# Editing a nanobody against the ribonuclease VapC

The nanobody covers a patch of the bacterial ribonuclease VapC where a helix lies beside a largely looped stretch near the N-terminus. Both parts of this surface mix hydrophobic side chains with aspartates.

Target sequence: MLIDAERTALDLDALIADDDEPAIAAITVAELGVGVEVATGRRKQARTAFLDDVVATLPIIDYDLDVARAHTRLLVAVRAAGRPRGAHDLLIAATALATGRIVVTSDRPGFDGLPGVTVRRPG

Starting nanobody: QLQLVESGGGLVQAGGSLRLSCTASGSAGTMGWFRQGPGKEREFVAVIRWKGGYTYYVDSVKGRFTISRDNAKNTLYLQMNSLKSEDTAVYYCAAARGFFGPYDYWGKGTRVTVSS

Predicted complex (target, then binder):
């Protein structure tokens, strides 16, 4: 399963129930990093600790040739449908497709209708 | 507001063992241990992400440290074995509101000193 950590803050029984191997896309690390850099004080400390946890403990899936090929297919589908999508959501979706993973996110509308992309809502 | 209180720190010789405890004032989601050594930034040590099901460790402590949680007592533990001087730090208990997200709750820390 590929966790959209920027938007997922709830308990995820799904991680346990599916016996899935959790992972995070490289772009999500960048998104978390932005959240650290723009924060100050206690919020920055809390977000930094979380990013350190994620980097130390989860597989991070790089954007490689397989991801790029999956990304192309999604970009073509988005253009054909005429429905704009967030660039980072497409990167996460492409990462999931290339690795045969489901996307776990509280932002289901960002991923609905993407061909081959399976989305699970947390909790 | 969730409160976290660490205990169990102290002075120990290299190769020795310590057990840290962290008592929470209520239920928490993900709980973990962080540490800050002299002149260093705070770093991740270990986390337990669900009611004792999944544990994760920074590479430098794998095989030596064991994190555990007693949900009935709202207590987090860190069993530290084969301690090295590099493990000298203030150890902090931290908790997130849910399974995954920022660590909003922190204890004041408990000092561990490993002497040679």
């Amino acid at each position: 399963m590929l966790i959209d950590a920027e938007r997922t803050a709830l308990d995820l029984d799904a991680l346990i129930a599916d016996d899935d191997e959790p992972a995070i896309a490289a772009i999500t690390v960048a998104e978390l990093g932005v959240g650290v850099e723009v924060a100050t004080g206690r919020r920055k400390q809390a977000r930094t600790a979380f990013l350190d946890d994620v980097v130390a403990t989860l597989p991070i899936i790089d954007y490689d040739l397989d991801v790029a090929r999956a990304h192309t297919r999604l970009l073509v589908a988005v253009r054909a449908a005429g429905r704009p999508r967030g660039a980072h959501d497409l990167l996460i979706a492409a990462t999931a497709l290339a690795t045969g993973r489901i996307v776990v996110t509280s932002d289901r509308p960002g991923f609905d209708g993407l061909p081959g992309v399976t989305v699970r809502r947390p909790g | 507001q969730l409160q976290l209180v660490e205990s169990g720190g102290g002075l120990v010789q290299a190769g020795g063992s310590l057990r840290l405890s962290c008592t929470a004032s209520g239920s928490a989601g993900t709980m973990g241990w962080f540490r800050q050594g002299p002149g260093k930034e705070r770093e991740f040590v270990a986390v337990i992400r669900w009611k004792g099901g999944y544990t994760y460790y920074v590479d430098s402590v794998k095989g030596r440290f064991t994190i555990s949680r007693d949900n009935a007592k709202n207590t987090l533990y860190l069993q530290m074995n084969s301690l090295k001087s590099e493990d000298t730090a203030v150890y902090y208990c931290a908790a997130a509101r849910g399974f995954f997200g920022p660590y909003d709750y922190w204890g004041k820390g408990t000092r561990v000193t490993v002497s040679s």

Residues are numbered sequentially along each chain, without an antibody numbering scheme. All structures and outcomes here come from a predictive model, and real binding may differ.

## Y56T and F99W

The mutant combining Y56T and F99W is predicted to be very harmful to binding. In the starting design, binder Tyr56 rests against target Thr57, and binder Phe99 against target Asp11 and Leu12. One side chain shrinks and the other grows, but the mutant cannot be placed reliably, so its contacts are unknown. The start remains the running best.

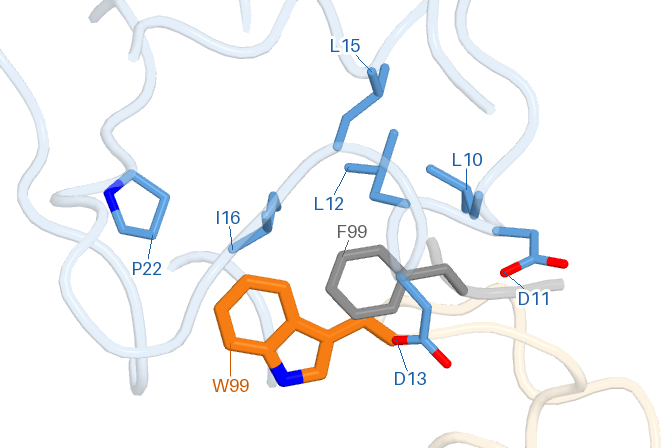
F99W near target Asp11, Leu12 and Asp13, with the old side chain gray, the new one orange and target residues blue. In every panel, a dashed line is a polar contact in that particular model; the description keeps to bonds found in a majority of the models.

## Y54T, F99E and Y103V

With Y54T, F99E and Y103V, predicted affinity falls steeply. Binder Tyr54 originally meets target Ile16, while binder Tyr103 lies along the target helix at Ala49 and Phe50, hydrogen bonding to Asp53 and, backbone to backbone, to Ala46. No dependable pose emerges. Stripping aromatic rings while adding a negative charge near target Asp11 is a plausible cause.

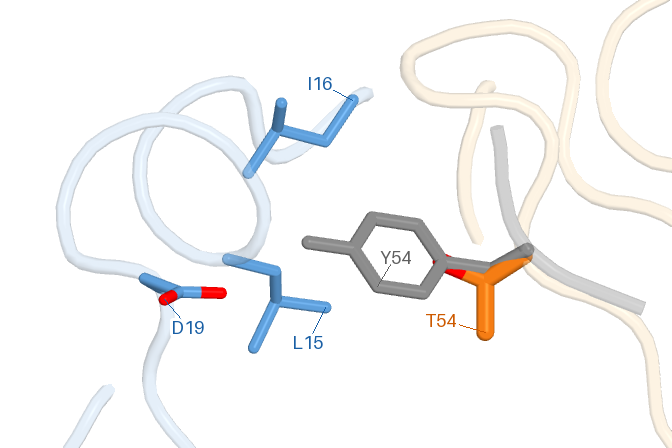
Y54T, overlaid on the earlier pose, near target Leu15, Ile16 and Asp19.

## W50F, Y56L and F99N

Together, W50F, Y56L and F99N are predicted to be harmful. Binder Trp50 originally leans on target Asp13, and every edit here shrinks a contacting side chain. Reduced surface coverage may be responsible, though the new placement is too uncertain to tell.

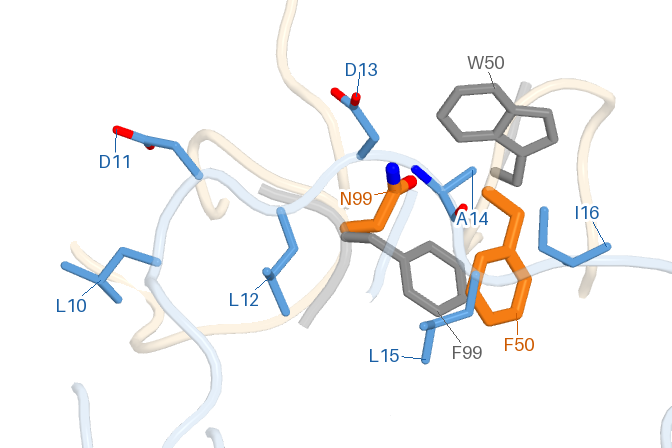
F99N and W50F beside target Asp11, Leu12 and Asp13.

## G98R and Y103I

Predicted affinity falls sharply for G98R with Y103I. Binder Gly98 has no consistent contact to lose, whereas isoleucine at 103 lacks the ring and hydroxyl that tyrosine offers the target helix. Without a trustworthy pose, crowding by the arginine cannot be excluded either.

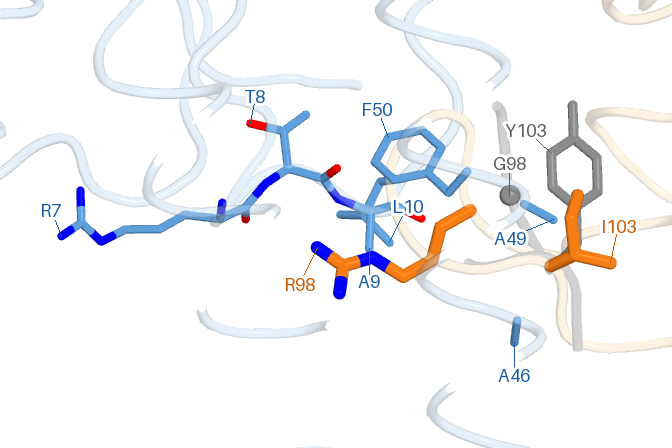
Y103I and G98R, overlaid on the earlier pose, with target Ala9, Leu10, Ala46 and Phe50.

## W50R, Y54F and Y103W

The W50R, Y54F and Y103W mutant is predicted to be very harmful. The original side chains meet target Asp13, Ile16 and the helix, respectively; where their replacements sit is unresolved. Keeping rings at binder positions 54 and 103 is not enough in this combination.

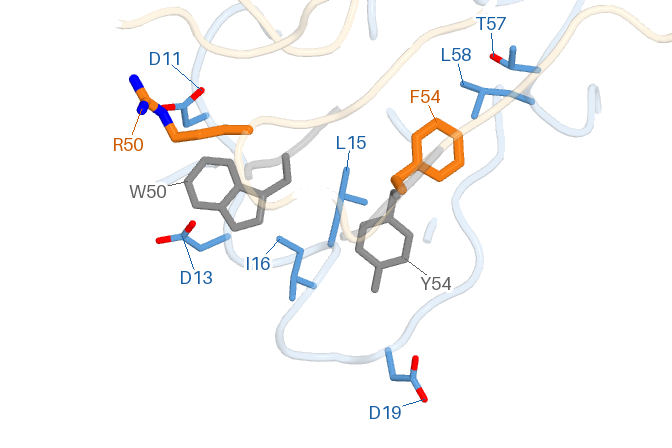
Y54F and W50R, overlaid on the earlier pose, near target Asp13 and Ile16.

## G52S and Y54L

With G52S and Y54L, predicted affinity rises, and this mutant becomes the running best. Binder position 52 has no lasting contact before or after, and Leu54 only grazes target Ile16. Elsewhere, binder Lys51 reaches target Asp13, while binder Phe44 leaves target Thr57. These contacts do not clearly explain the gain.

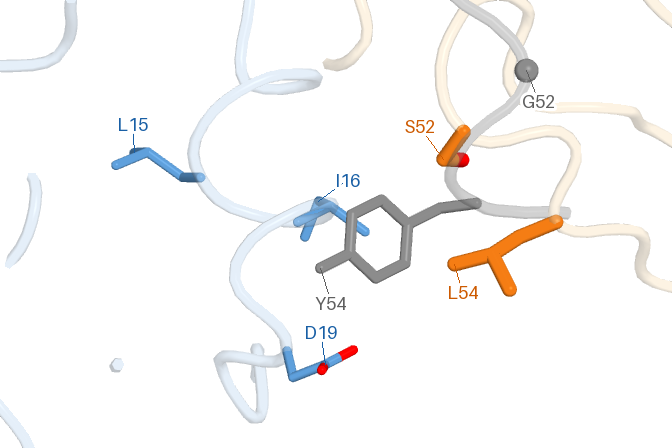
Y54L and G52S near target Leu15, Ile16 and Asp19.

## L54Y, Y56L and F100V

Making L54Y, Y56L and F100V is predicted to be strongly harmful. In the running best, binder Phe100 nestles among hydrophobic target residues including Ile3, Leu10, Leu12, Phe50 and Leu58. Valine may be too short to fill this pocket. However, the mutant also reverses the edit at 54, replaces binder Tyr56 and has no reliable pose.

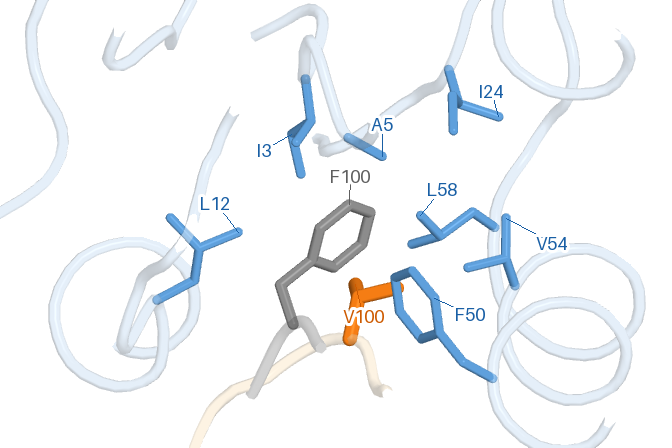
F100V, overlaid on the earlier pose, among target Ile3, Leu12, Phe50 and Leu58.

## L54R, G98K and F99S

The combination of L54R, G98K and F99S is predicted to be helpful, and all three edits join G52S in the running best. Binder Arg54 forms salt bridges with target Asp13 and Asp18, and lies against target Ile16 while hydrogen bonding to its backbone. Binder Lys98 stretches along target Ala9, Leu10 and Asp11, a loop that glycine hardly reached.

Binder Ser99 trades phenylalanine's packing against target Leu12 and Ile16 for hydrogen bonds to Asp11 and the backbone of Leu12 and Asp13. Binder Ser52 now bonds to target Asp13 as well. Hydrogen bond donors plausibly suit this acidic stretch, although no edit can be credited alone.

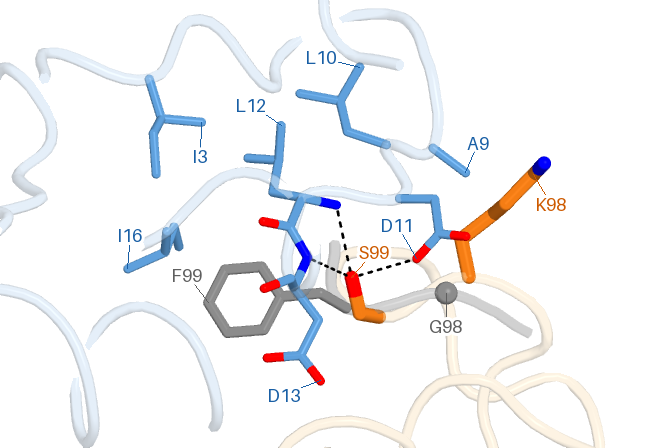
F99S and G98K along target Ala9, Leu10, Asp11, Leu12 and Asp13.

## K98Y, F100L and G101S

Predicted affinity holds about level with K98Y, F100L and G101S, so the running best stays. Binder Leu100 keeps phenylalanine's hydrophobic partners and its backbone hydrogen bond to target Leu10, suggesting that the pocket does not require a ring. Binder Tyr98 still covers target Ala9 and Asp11, and Ser101, like glycine, only skims the surface.

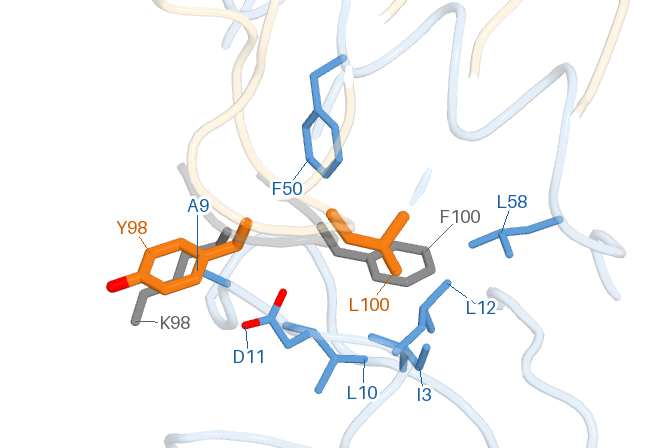
F100L and K98Y with target Ala9, Asp11, Leu12 and Phe50.

## K98Y and S99F

Pairing K98Y with S99F is predicted to be harmful. Binder Phe99 touches target Leu12 but loses serine's hydrogen bonds, binder Tyr98 makes only faint contact, and binder Ser52 lets go of target Asp13. Since K98Y is tolerated in the preceding mutant, losing Ser99 is the likelier cause.

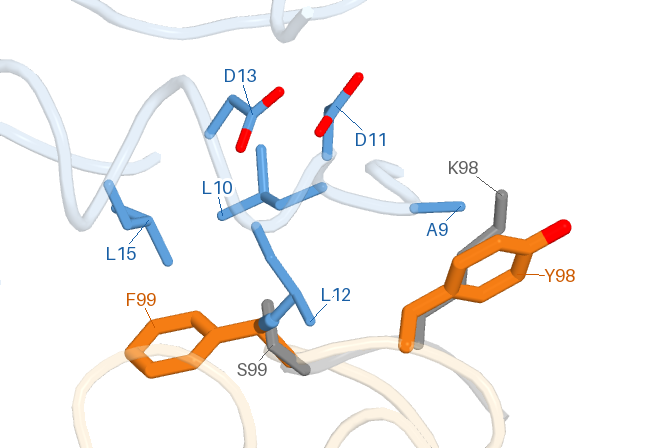
S99F and K98Y beside target Leu10, Asp11, Leu12 and Asp13.

## S52R, R54Y and Y103F

S52R, R54Y and Y103F bring a large fall in predicted affinity. Binder Phe103 keeps its place on the helix but, lacking a hydroxyl, loses the hydrogen bond to target Asp53. Binder Tyr54 gives up arginine's salt bridges, while Arg52 still reaches target Asp13. Polar losses on both sides of the interface may add up.

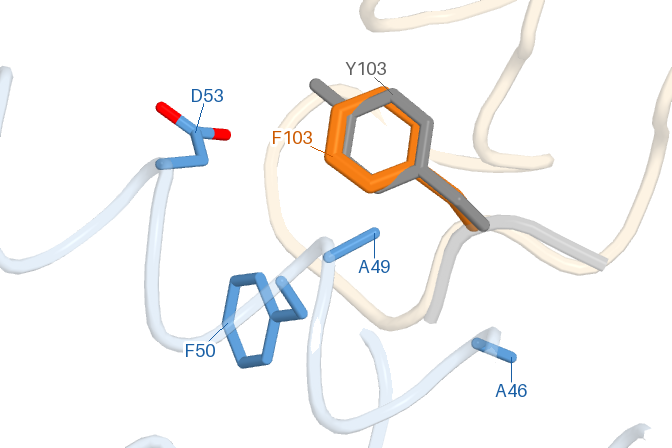
Y103F against target Ala46, Ala49, Phe50 and Asp53.

## V47S and P102L

The V47S and P102L mutant is predicted to be very harmful. Yet binder Ser47 gains a hydrogen bond to target Asp53, and binder Leu102 extends proline's contact with target Ala46 to Arg47 and Phe50. Binder Phe44, Arg49 and Arg54 each lose contact elsewhere, so the local gains may disturb the wider fit. The contacts do not explain the size of the fall.

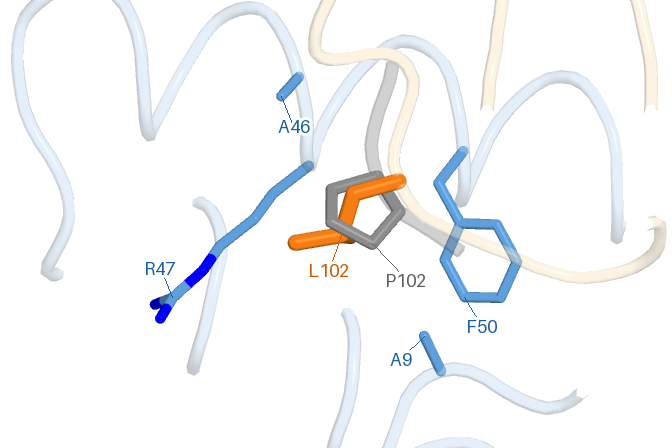
P102L beside target Ala9, Ala46, Arg47 and Phe50.

## R54M and K98L

R54M with K98L is predicted to be harmless, but offers no clear gain and is not carried forward. Binder Met54 has no stable contact in place of arginine's salt bridges, while binder Leu98 covers target Ala9, Leu10 and Asp11 as lysine does. Positive charge at these positions therefore seems dispensable, despite the nearby aspartates.

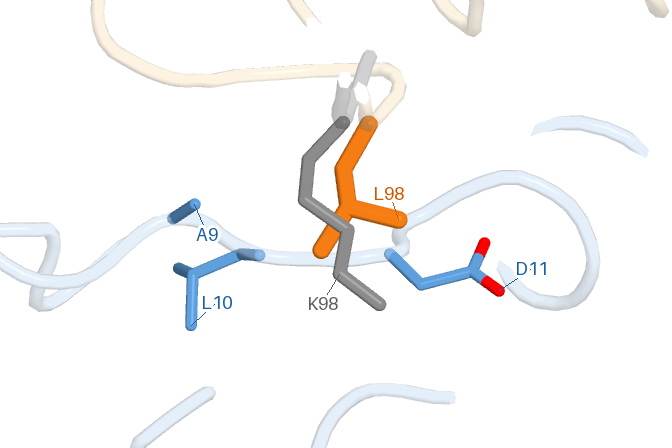
K98L alongside target Ala9, Leu10 and Asp11.

## R54L, F100E and Y103L

Under R54L, F100E and Y103L, predicted affinity falls far below the running best. No credible pose is found. Glutamate would bury a charge in the hydrophobic pocket that binder Phe100 fills, which is probably costly, and the leucines cannot reproduce the side-chain polar bonds of binder Arg54 and Tyr103.

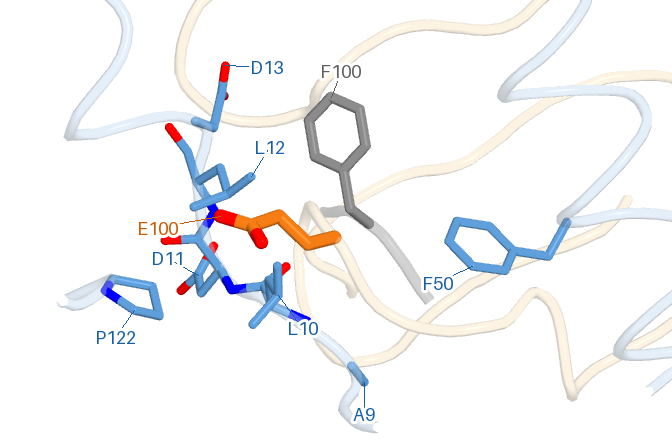
F100E, overlaid on the earlier pose, near target Leu10, Leu12 and Phe50.

## T30Y and S99Y

Introducing T30Y and S99Y is predicted to be severely harmful. Binder position 30 only brushes target Asp53 either way. Binder Tyr99 loses serine's hydrogen bonds and scarcely reaches target Leu10, again suggesting that a bulky ring at 99 suits this running best poorly.

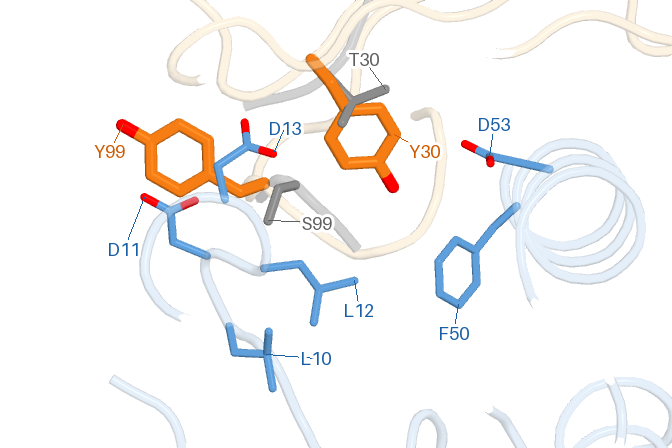
S99Y and T30Y with target Leu10, Asp11, Asp13 and Asp53.

## F100H, G101D and Y103K

For F100H, G101D and Y103K, predicted affinity falls greatly. The original binder residues all lie near target Phe50, and their polar or charged replacements probably suit that hydrophobic area poorly. The modelled complex is too uncertain to show new contacts.

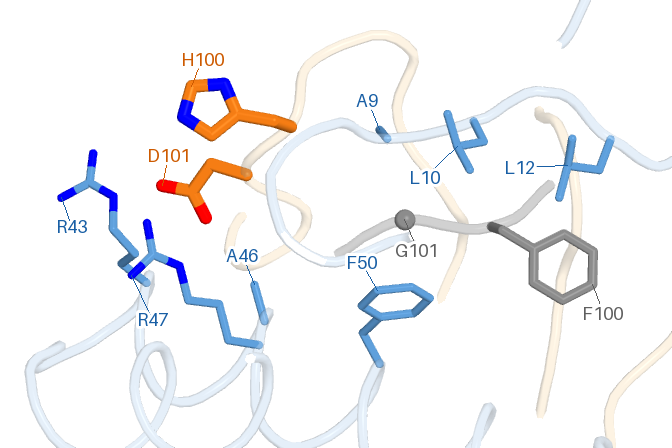
F100H and G101D, overlaid on the earlier pose, near target Ala9, Leu10, Leu12 and Phe50.

## The design with G52S, Y54R, G98K and F99S

The overall best carries G52S, Y54R, G98K and F99S. Its predicted affinity is far above that of the start, and its interface is modelled with confidence.

Final sequence: QLQLVESGGGLVQAGGSLRLSCTASGSAGTMGWFRQGPGKEREFVAVIRWKSGRTYYVDSVKGRFTISRDNAKNTLYLQMNSLKSEDTAVYYCAAARKSFGPYDYWGKGTRVTVSS

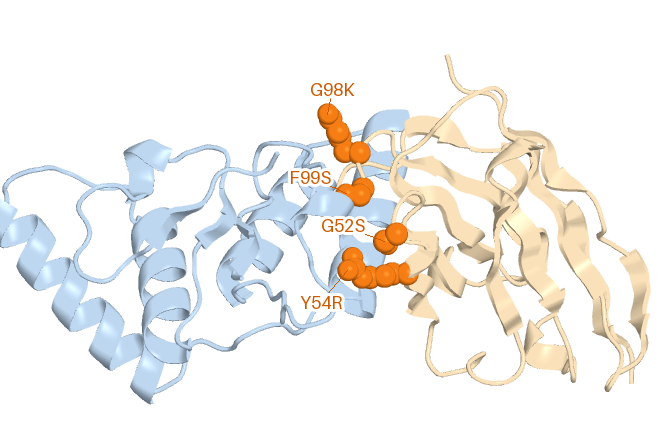
The whole final complex, with the target pale blue, the binder pale orange and side chains that differ from the start as orange spheres.

## What VapC wants from a binder

The predictions favor a hydrophobic anchor flanked by hydrogen bonds. Binder position 100 suits a large nonpolar side chain, phenylalanine or apparently leucine, among target Leu10, Leu12, Phe50 and Leu58. On the helix, binder Tyr103 supplies packing and a hydrogen bond to target Asp53, which also forms a salt bridge with binder Arg49. Binder Phe34, Phe44, Tyr56, Pro102 and Trp106 complete that face.

Along the acidic stretch, the predictions favor small polar residues, with binder Ser99 and Ser52 bonding to the target between Asp11 and Asp13. Binder position 98 accepts varied side chains that lie along the loop, and the salt bridges from position 54 appear optional.

The predictions argue against replacing binder Tyr103 or Tyr56, putting a small or polar residue at 100, returning a ring to 99, or combining V47S with P102L. Every mutant carries several edits, so these preferences for individual positions remain inferences.